An arginine on one strand of the target, lying near a glutamine-bearing loop and a loop tipped with tryptophan and phenylalanine, marked the site of this design exercise. The target was an Ig-like domain-containing protein from Percomorphaceae, and the binder was a 70-residue minibinder with two helices. All structures and outcomes were computed, so statements about binding describe the predicted quality of an interface and rest on no experiment.

Target sequence: PDTSCLMRFLLLFLSDHTFVGRTGEDVTLSCKYDITYYKALSVCWGRGQIPVSGCGNQLISTDGHKVKEETRVSSRYKLLGRLGDGDVSLTILNISETDAGRYACRVDIPGWFNDDKHHFILIVERGEKLLF

Starting binder sequence: NKEQLIEIVKIHMKSQIDEARERQDESKYVEKKGTKKHKKEFKIIDKIADKKFKIIMKILIKILKELKNQ

In the starting model, the binder's first helix ran across target Ile123, Ile121 and Arg102 toward the loops carrying Gln49, Trp112 and Phe113. Its second helix touched target Trp112 and the target's N-terminal helix. Each candidate was made by editing the best binder so far, called the reference, and was then compared with it.

The first candidate carried p.Ile11Val, in the first helix, where the isoleucine had rested against target Ile123. The modelled interface deteriorated. Valine only grazed target Ile121, and farther along the helix binder Asp25 lost its hydrogen bond to target Gln49. Being one carbon shorter, valine probably could not reach across to Ile123.

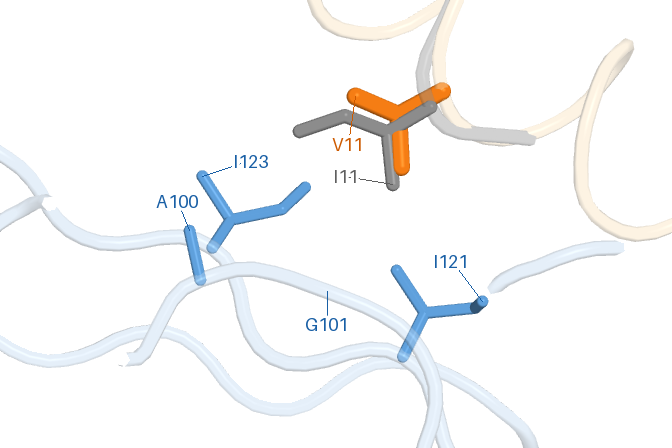
The edit p.Ile11Val is shown with the old side chain in gray, the new one in orange, and target residues including Ile121 and Ile123 in blue. Each close-up shows one of several predicted models, with close polar atoms joined by dashes; the text counts only contacts that most of the models share.

Next came p.Glu22Tyr/p.Glu26Ser/p.Phe42Arg. Binder Glu22 had lain against target Gln49 and Ile50, hydrogen bonding to the Ile50 backbone and forming a salt bridge with Arg102. Binder Glu26 had paired with target Lys117 and touched Phe113, which binder Phe42 brushed from the second helix. Together the edits were expected to reduce affinity sharply, and the binder could no longer be placed reliably. Removing the glutamates that met the target's positive charges was a plausible cause, although no single edit could be blamed.

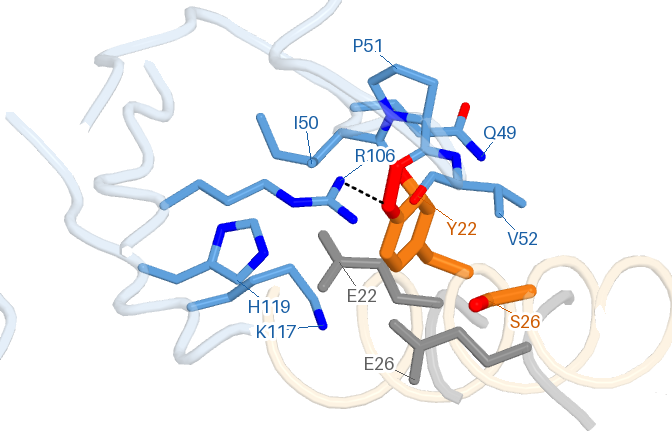
The edits p.Glu22Tyr/p.Glu26Ser are shown near target Gln49, Ile50, Val52 and Lys117.

The edit p.Ser15Arg replaced a small first-helix residue that had hydrogen bonded to target Arg102 and sat against Ile121. The modelled interface deteriorated severely, leaving no dependable pose to inspect. Arginine is both long and positive, so it may have crowded this close approach while repelling target Arg102.

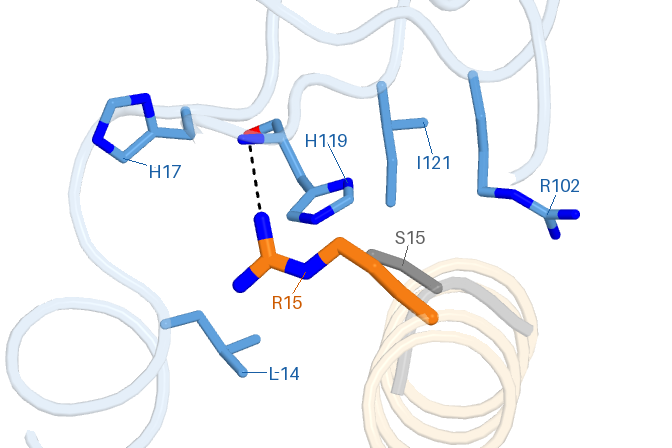
The edit p.Ser15Arg is shown among target Arg102, His119 and Ile121.

In the second helix, p.His38Phe changed a histidine that had both leaned on target Trp112 and hydrogen bonded to it. This was expected to reduce affinity. Phenylalanine touched target Trp112 and Phe113, but its ring has no polar atom to keep the bond. The first helix also changed partners: binder Ile8 and Val9 gained target Leu14 and Leu10 respectively, binder Ile11 traded target Ile123 for Ile121, and binder Arg21 and Asp25 let go of target Gln49. The added nonpolar contact apparently did not repay those losses.

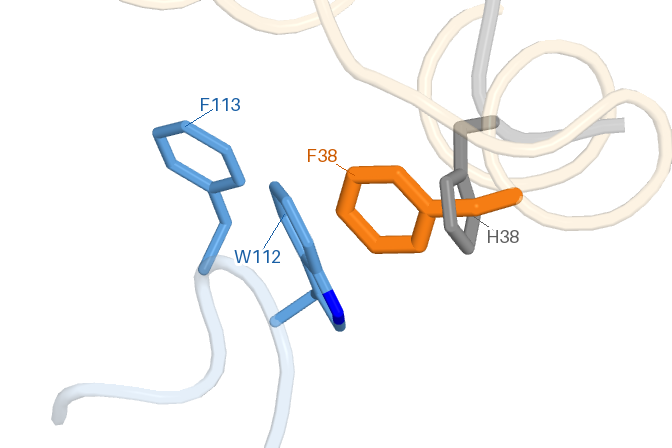
The edit p.His38Phe is shown beside target Trp112 and Phe113.

Farther along that helix, p.Ile63Val trimmed a side chain that had nestled against Leu6 and Met7 in the target's N-terminal helix. The modelled interface deteriorated. Valine kept target Leu6 and exchanged Met7 for Leu10, while binder Ile11 and Asp18 came away from target Ile123 and Gln49 respectively. The larger isoleucine may have helped seat the binder so that its first helix met the target closely.

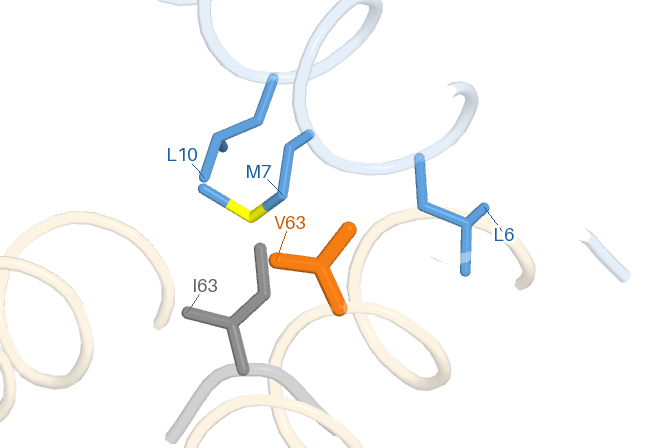
The edit p.Ile63Val is shown with target Leu6, Met7 and Leu10.

The candidate p.Arg21Tyr/p.Ile59Asp/p.Leu60Arg altered both helices. Binder Arg21 had lain against target Gln49, binder Ile59 had lacked a regular partner, and binder Leu60 had skimmed target Leu10 and Leu14. A reduction in affinity was expected. The binder shifted, leaving its Tyr21 without lasting contact, its Asp59 in a salt bridge with target Arg8, and its Arg60 against target Leu12. The early part of the first helix gained target Phe9, Leu12 and Leu130, but binder Asp18 left target Gln49 and binder His38 lost its hydrogen bond to target Trp112. Placing charges near a leucine-rich surface may have encouraged this less favorable seating, though the edits were not separated.

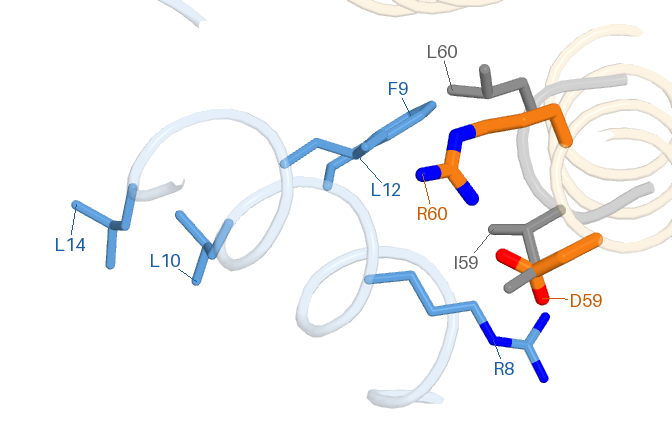
The edits p.Ile59Asp/p.Leu60Arg are shown near target Arg8, Leu10, Leu12 and Leu14.

With p.Glu22His, the only change fell on the glutamate that had linked target Arg102 to the backbone of target Ile50. The edit was expected to reduce affinity greatly, and no trustworthy arrangement of the complex emerged. Histidine can form hydrogen bonds, but its mostly neutral ring was presumably a poor substitute for a carboxylate facing an arginine.

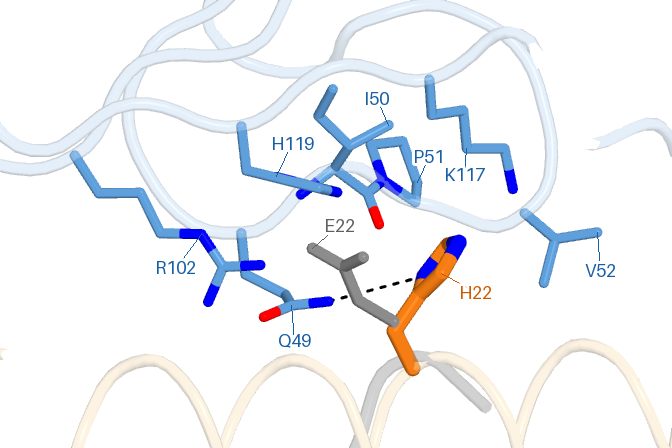
The edit p.Glu22His is shown with target Gln49, Ile50, Arg102 and His119.

The edit p.Glu22Asn put a small amide in place of the same glutamate, between target Gln49, Ile50 and Arg102. Again the modelled interface deteriorated drastically, and the binder's position became uncertain. Since asparagine adds no bulk, crowding was an unlikely explanation. Lost charge, perhaps compounded by shorter reach, fitted better.

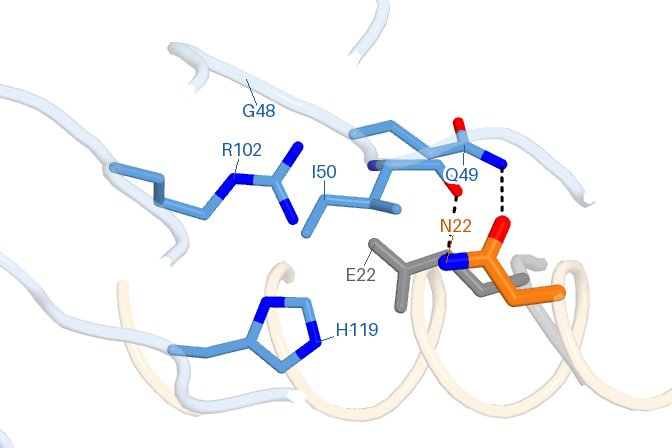
The edit p.Glu22Asn is shown beside target Gly48, Gln49, Ile50 and Arg102.

One helical turn away, p.Glu19Gln neutralized a glutamate that had made only glancing contact with target Arg102. It was expected to reduce affinity. Glutamine brushed target Asp16 and Arg102, and binder Ser15 lost its hydrogen bond to that arginine. Charges attract without close packing, so binder Glu19 may have helped position Arg102 from a distance.

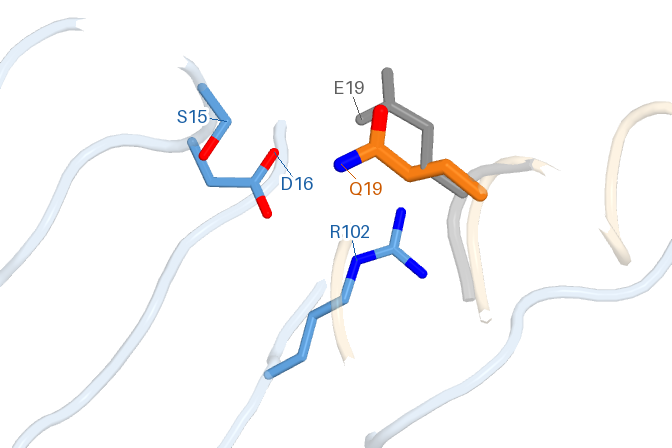
The edit p.Glu19Gln is shown near target Ser15, Asp16 and Arg102.

In p.His12Phe/p.Glu22Ala/p.Gln70Arg, the edits were spread along the binder. Its His12 had hydrogen bonded to target Thr18 and touched Ile121, its Glu22 had joined target Ile50 and Arg102, and its terminal Gln70 had hydrogen bonded to target Thr3. A large deterioration of the modelled interface followed, with no placement secure enough to read contacts from. The loss of Glu22 could have been sufficient, given the single edits there, so little could be learned about the other positions.

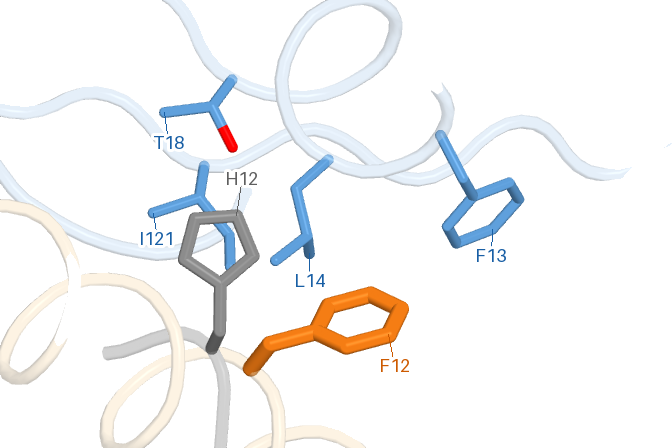
The edit p.His12Phe is shown among target Phe13, Leu14, Thr18 and Ile121.

The next candidate was p.Glu7Arg/p.Ile8Val/p.Asp46Asn. Binder Ile8 had rested on target Ile123, whereas Glu7 in the first helix and Asp46 in the second had made no persistent contact with the target. The modelled interface improved, and this candidate became the reference. Binder Arg7 formed a salt bridge with target Glu97, despite lying near the positive Arg126. Binder Val8 kept target Ile123, binder Asn46 remained unengaged, and binder Gln4 and Leu5 both reached target Leu130. The new charge pair was a likely contributor, but the gain could be assigned only to the three edits together.

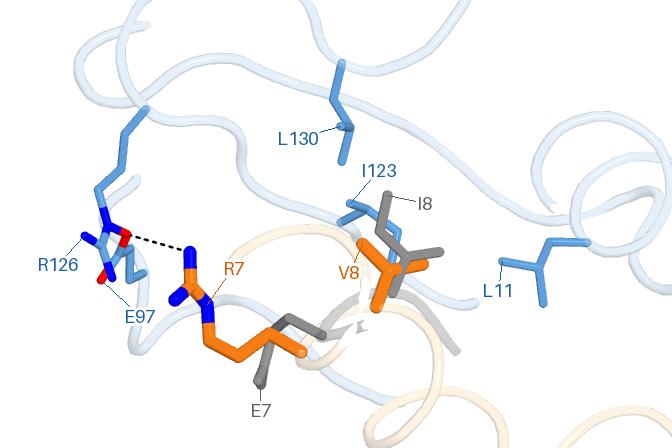
The edits p.Glu7Arg/p.Ile8Val are shown with target Glu97, Ile123, Arg126 and Leu130.

On this reference, p.Glu26Arg reversed the charge of the first-helix residue that had lain against target Phe113 and formed a salt bridge with Lys117. The reversal was expected to reduce affinity. Arginine sat close to target Lys117 and no longer rested on Phe113, suggesting that an attraction had become a repulsion with no packing to offset it.

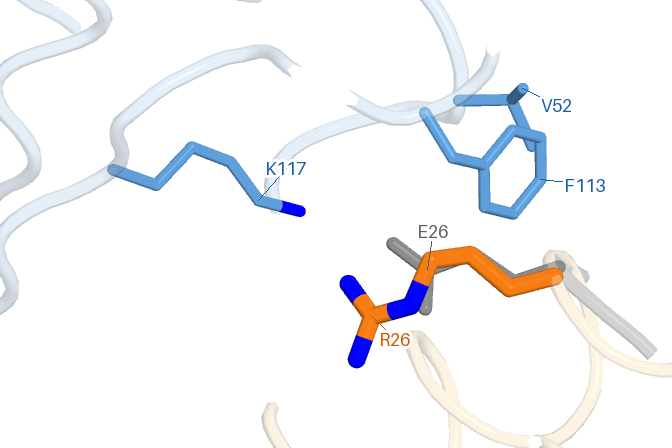
The edit p.Glu26Arg is shown near target Val52, Phe113 and Lys117.

The combination p.Lys14Gln/p.Asp18Glu/p.Glu22Asp changed the middle of the first helix. Binder Lys14 had no stable target partner, binder Asp18 had touched target Gln49 and Arg102, and binder Glu22 had spanned target Ile50 and Arg102. The modelled interface deteriorated markedly, and the prediction settled on no reliable pose. Position 22 was still negative, which hinted that length mattered as well as charge. The edits at positions 14 and 18 could also have contributed.

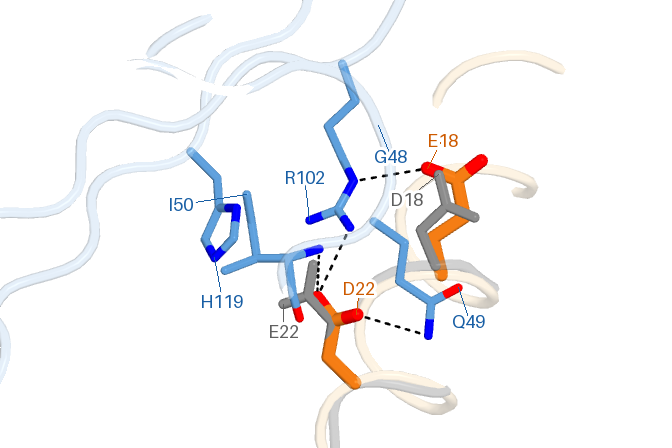
The edits p.Asp18Glu/p.Glu22Asp are shown with target Gly48, Gln49, Ile50 and Arg102.

At the binder's C terminus, p.Gln70His replaced a glutamine that only grazed target Thr3 in the current reference. Expected affinity stayed about the same, and the edit was not kept. Histidine found no lasting partner, and binder Leu5 lost touch with target Leu130. These peripheral contacts seemed to count for little.

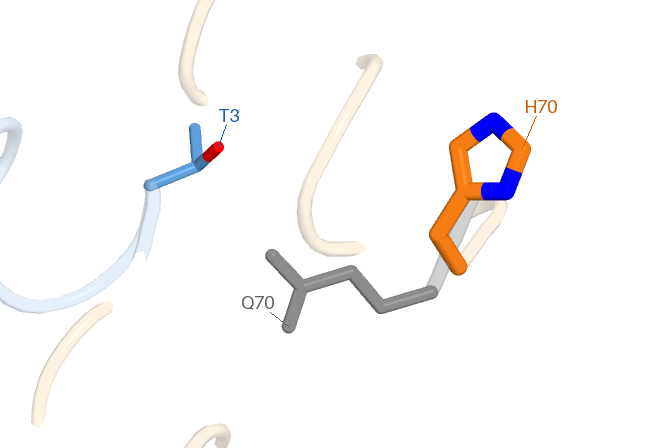
The edit p.Gln70His is shown beside target Thr3.

Near the other end, p.Leu5Ser exchanged a first-helix leucine, which had lain against target Met7 and Leu130, for a small polar residue. This edit was expected to enhance affinity, and it joined the earlier three in a new reference. Serine scarcely reached target Met7. However, binder Gln4 left target Leu130 to hydrogen bond with the backbone of Val124 and rest against Glu125, while binder Asp18 gained target Gly48. The benefit was probably indirect, with the smaller side chain letting its neighbors settle more favorably.

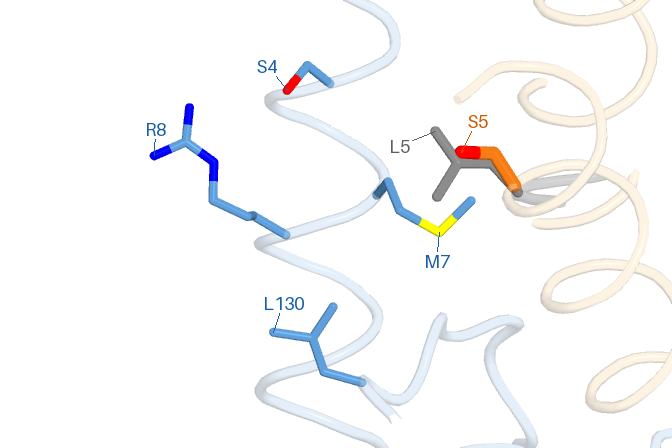
The edit p.Leu5Ser is shown near target Ser4, Met7, Arg8 and Leu130.

The edit p.Glu19Arg returned to the glutamate at the fringe of target Arg102. The modelled interface deteriorated. The new arginine made a salt bridge with target Asp16 but also pressed against the like-charged Arg102, and binder Asp18 lost target Gly48. Both replacements tried at position 19 removed a negative charge near Arg102, a loss that even a new salt bridge apparently could not cover.

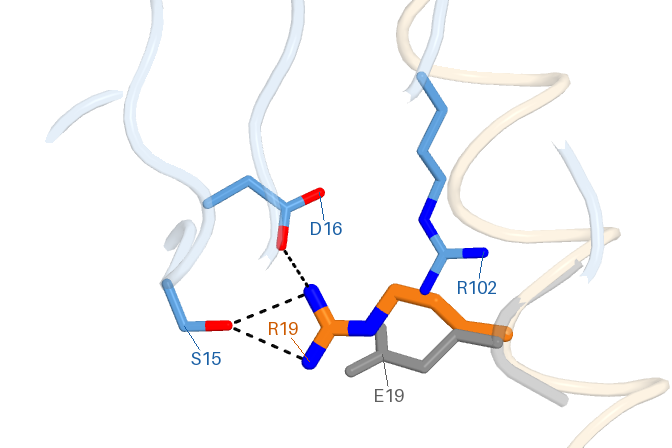
The edit p.Glu19Arg is shown with target Ser15, Asp16 and Arg102.

With p.Glu22Met, a flexible nonpolar side chain replaced the glutamate that had touched target Gln49 and bonded to Ile50 and Arg102. A steep reduction in affinity was expected, and the binder could not be positioned with confidence. Methionine has comparable reach but no carboxylate, so length alone appeared insufficient here.

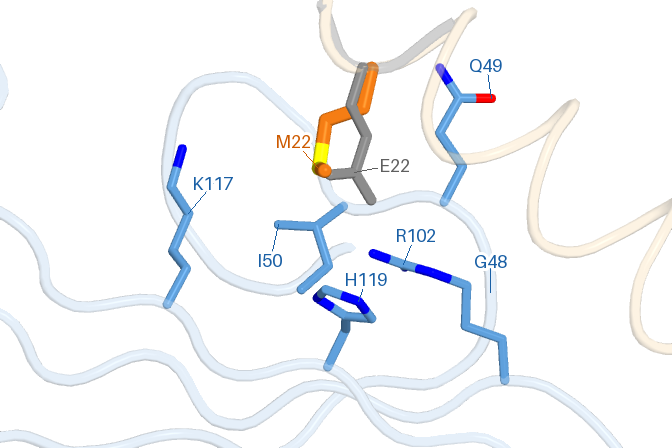
The edit p.Glu22Met is shown among target Gln49, Ile50, Arg102 and Lys117.

In the second helix, p.Asp50Gln changed an aspartate with no sustained target contact. The modelled interface was about as good as before, and the reference stood. Glutamine likewise stayed clear of the target, which probably explained the tolerance, although binder Gln4 lost its hydrogen bond to the backbone of target Val124. That bond alone was therefore unlikely to explain the earlier gain from p.Leu5Ser.

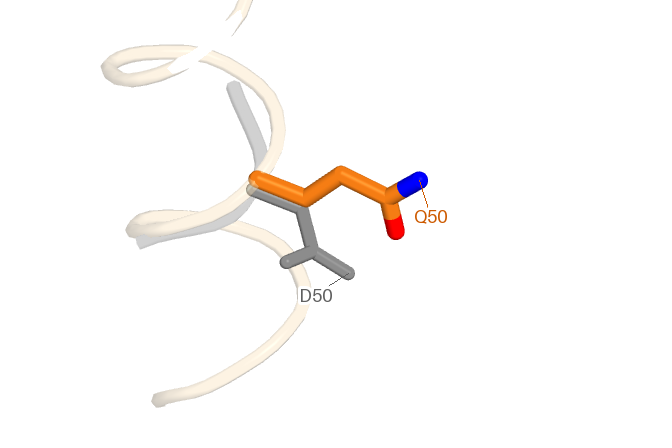
The edit p.Asp50Gln is shown with no target residue near enough to be drawn.

The edit p.Val30Leu enlarged a first-helix side chain that had leaned on target Phe113. It left expected affinity essentially unchanged and was not carried forward. Leucine reached both target Trp112 and Phe113, and binder Tyr29 gained a hydrogen bond to Trp112 as binder His38 lost its own. The gains and the loss seem to have roughly cancelled.

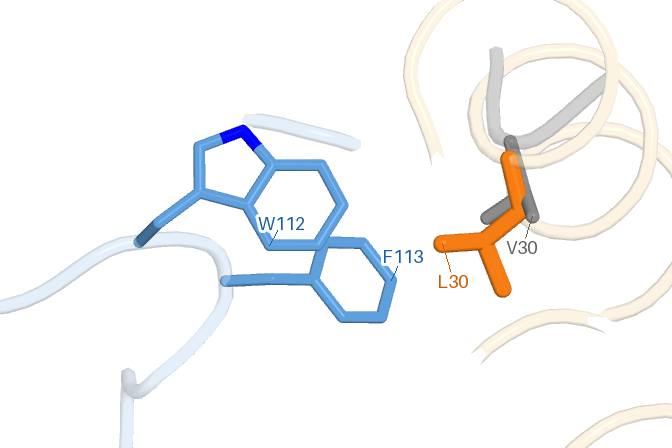
The edit p.Val30Leu is shown beside target Trp112 and Phe113.

The best design overall was thus the reference carrying p.Leu5Ser/p.Glu7Arg/p.Ile8Val/p.Asp46Asn. Its interface was predicted with confidence, and the four edits together were expected to enhance affinity greatly over the starting design.

Final binder sequence: NKEQSIRVVKIHMKSQIDEARERQDESKYVEKKGTKKHKKEFKIINKIADKKFKIIMKILIKILKELKNQ

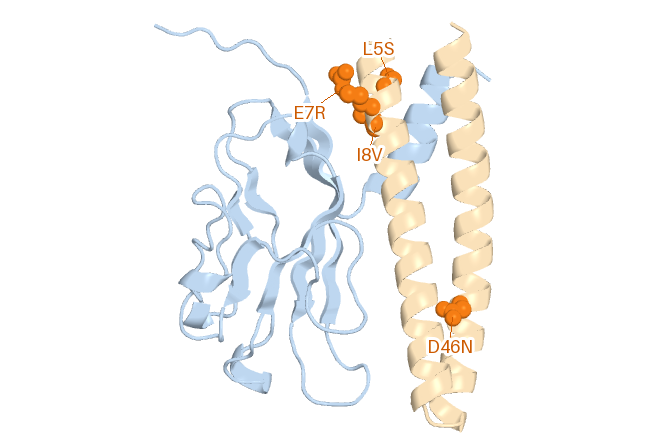
The whole final complex is shown with the target in pale blue, the binder in pale orange, and the side chains that differ from the start as orange spheres.

Above all, the predictions favored glutamate at binder position 22, where it could pair with target Arg102 while reaching the Ile50 backbone. Every candidate that replaced it lost a dependable pose. Around it, they favored a small serine at position 15, a negative charge at 19 near target Arg102, and glutamate at 26 facing target Lys117. Arginine was a residue to avoid at each of those three positions.

On either side of this charged center, the models preferred isoleucine to valine at binder positions 11 and 63, against target Ile123 and the target's N-terminal helix respectively. Target Trp112 and Phe113 were met by binder Tyr29, by valine or leucine at position 30, and by a hydrogen-bonding histidine at 38, which fared better than phenylalanine. Near the binder's N terminus, the predictions favored serine over leucine at position 5 and, as part of a joint edit, arginine at 7 facing target Glu97 with valine at 8 on Ile123. The edits at positions 50 and 70 made little difference, while charges at 59 and 60 appeared only in a disfavored combination. New contacts at the edges generally brought no predicted benefit when they came at the cost of those around target Gln49, Arg102 and Trp112.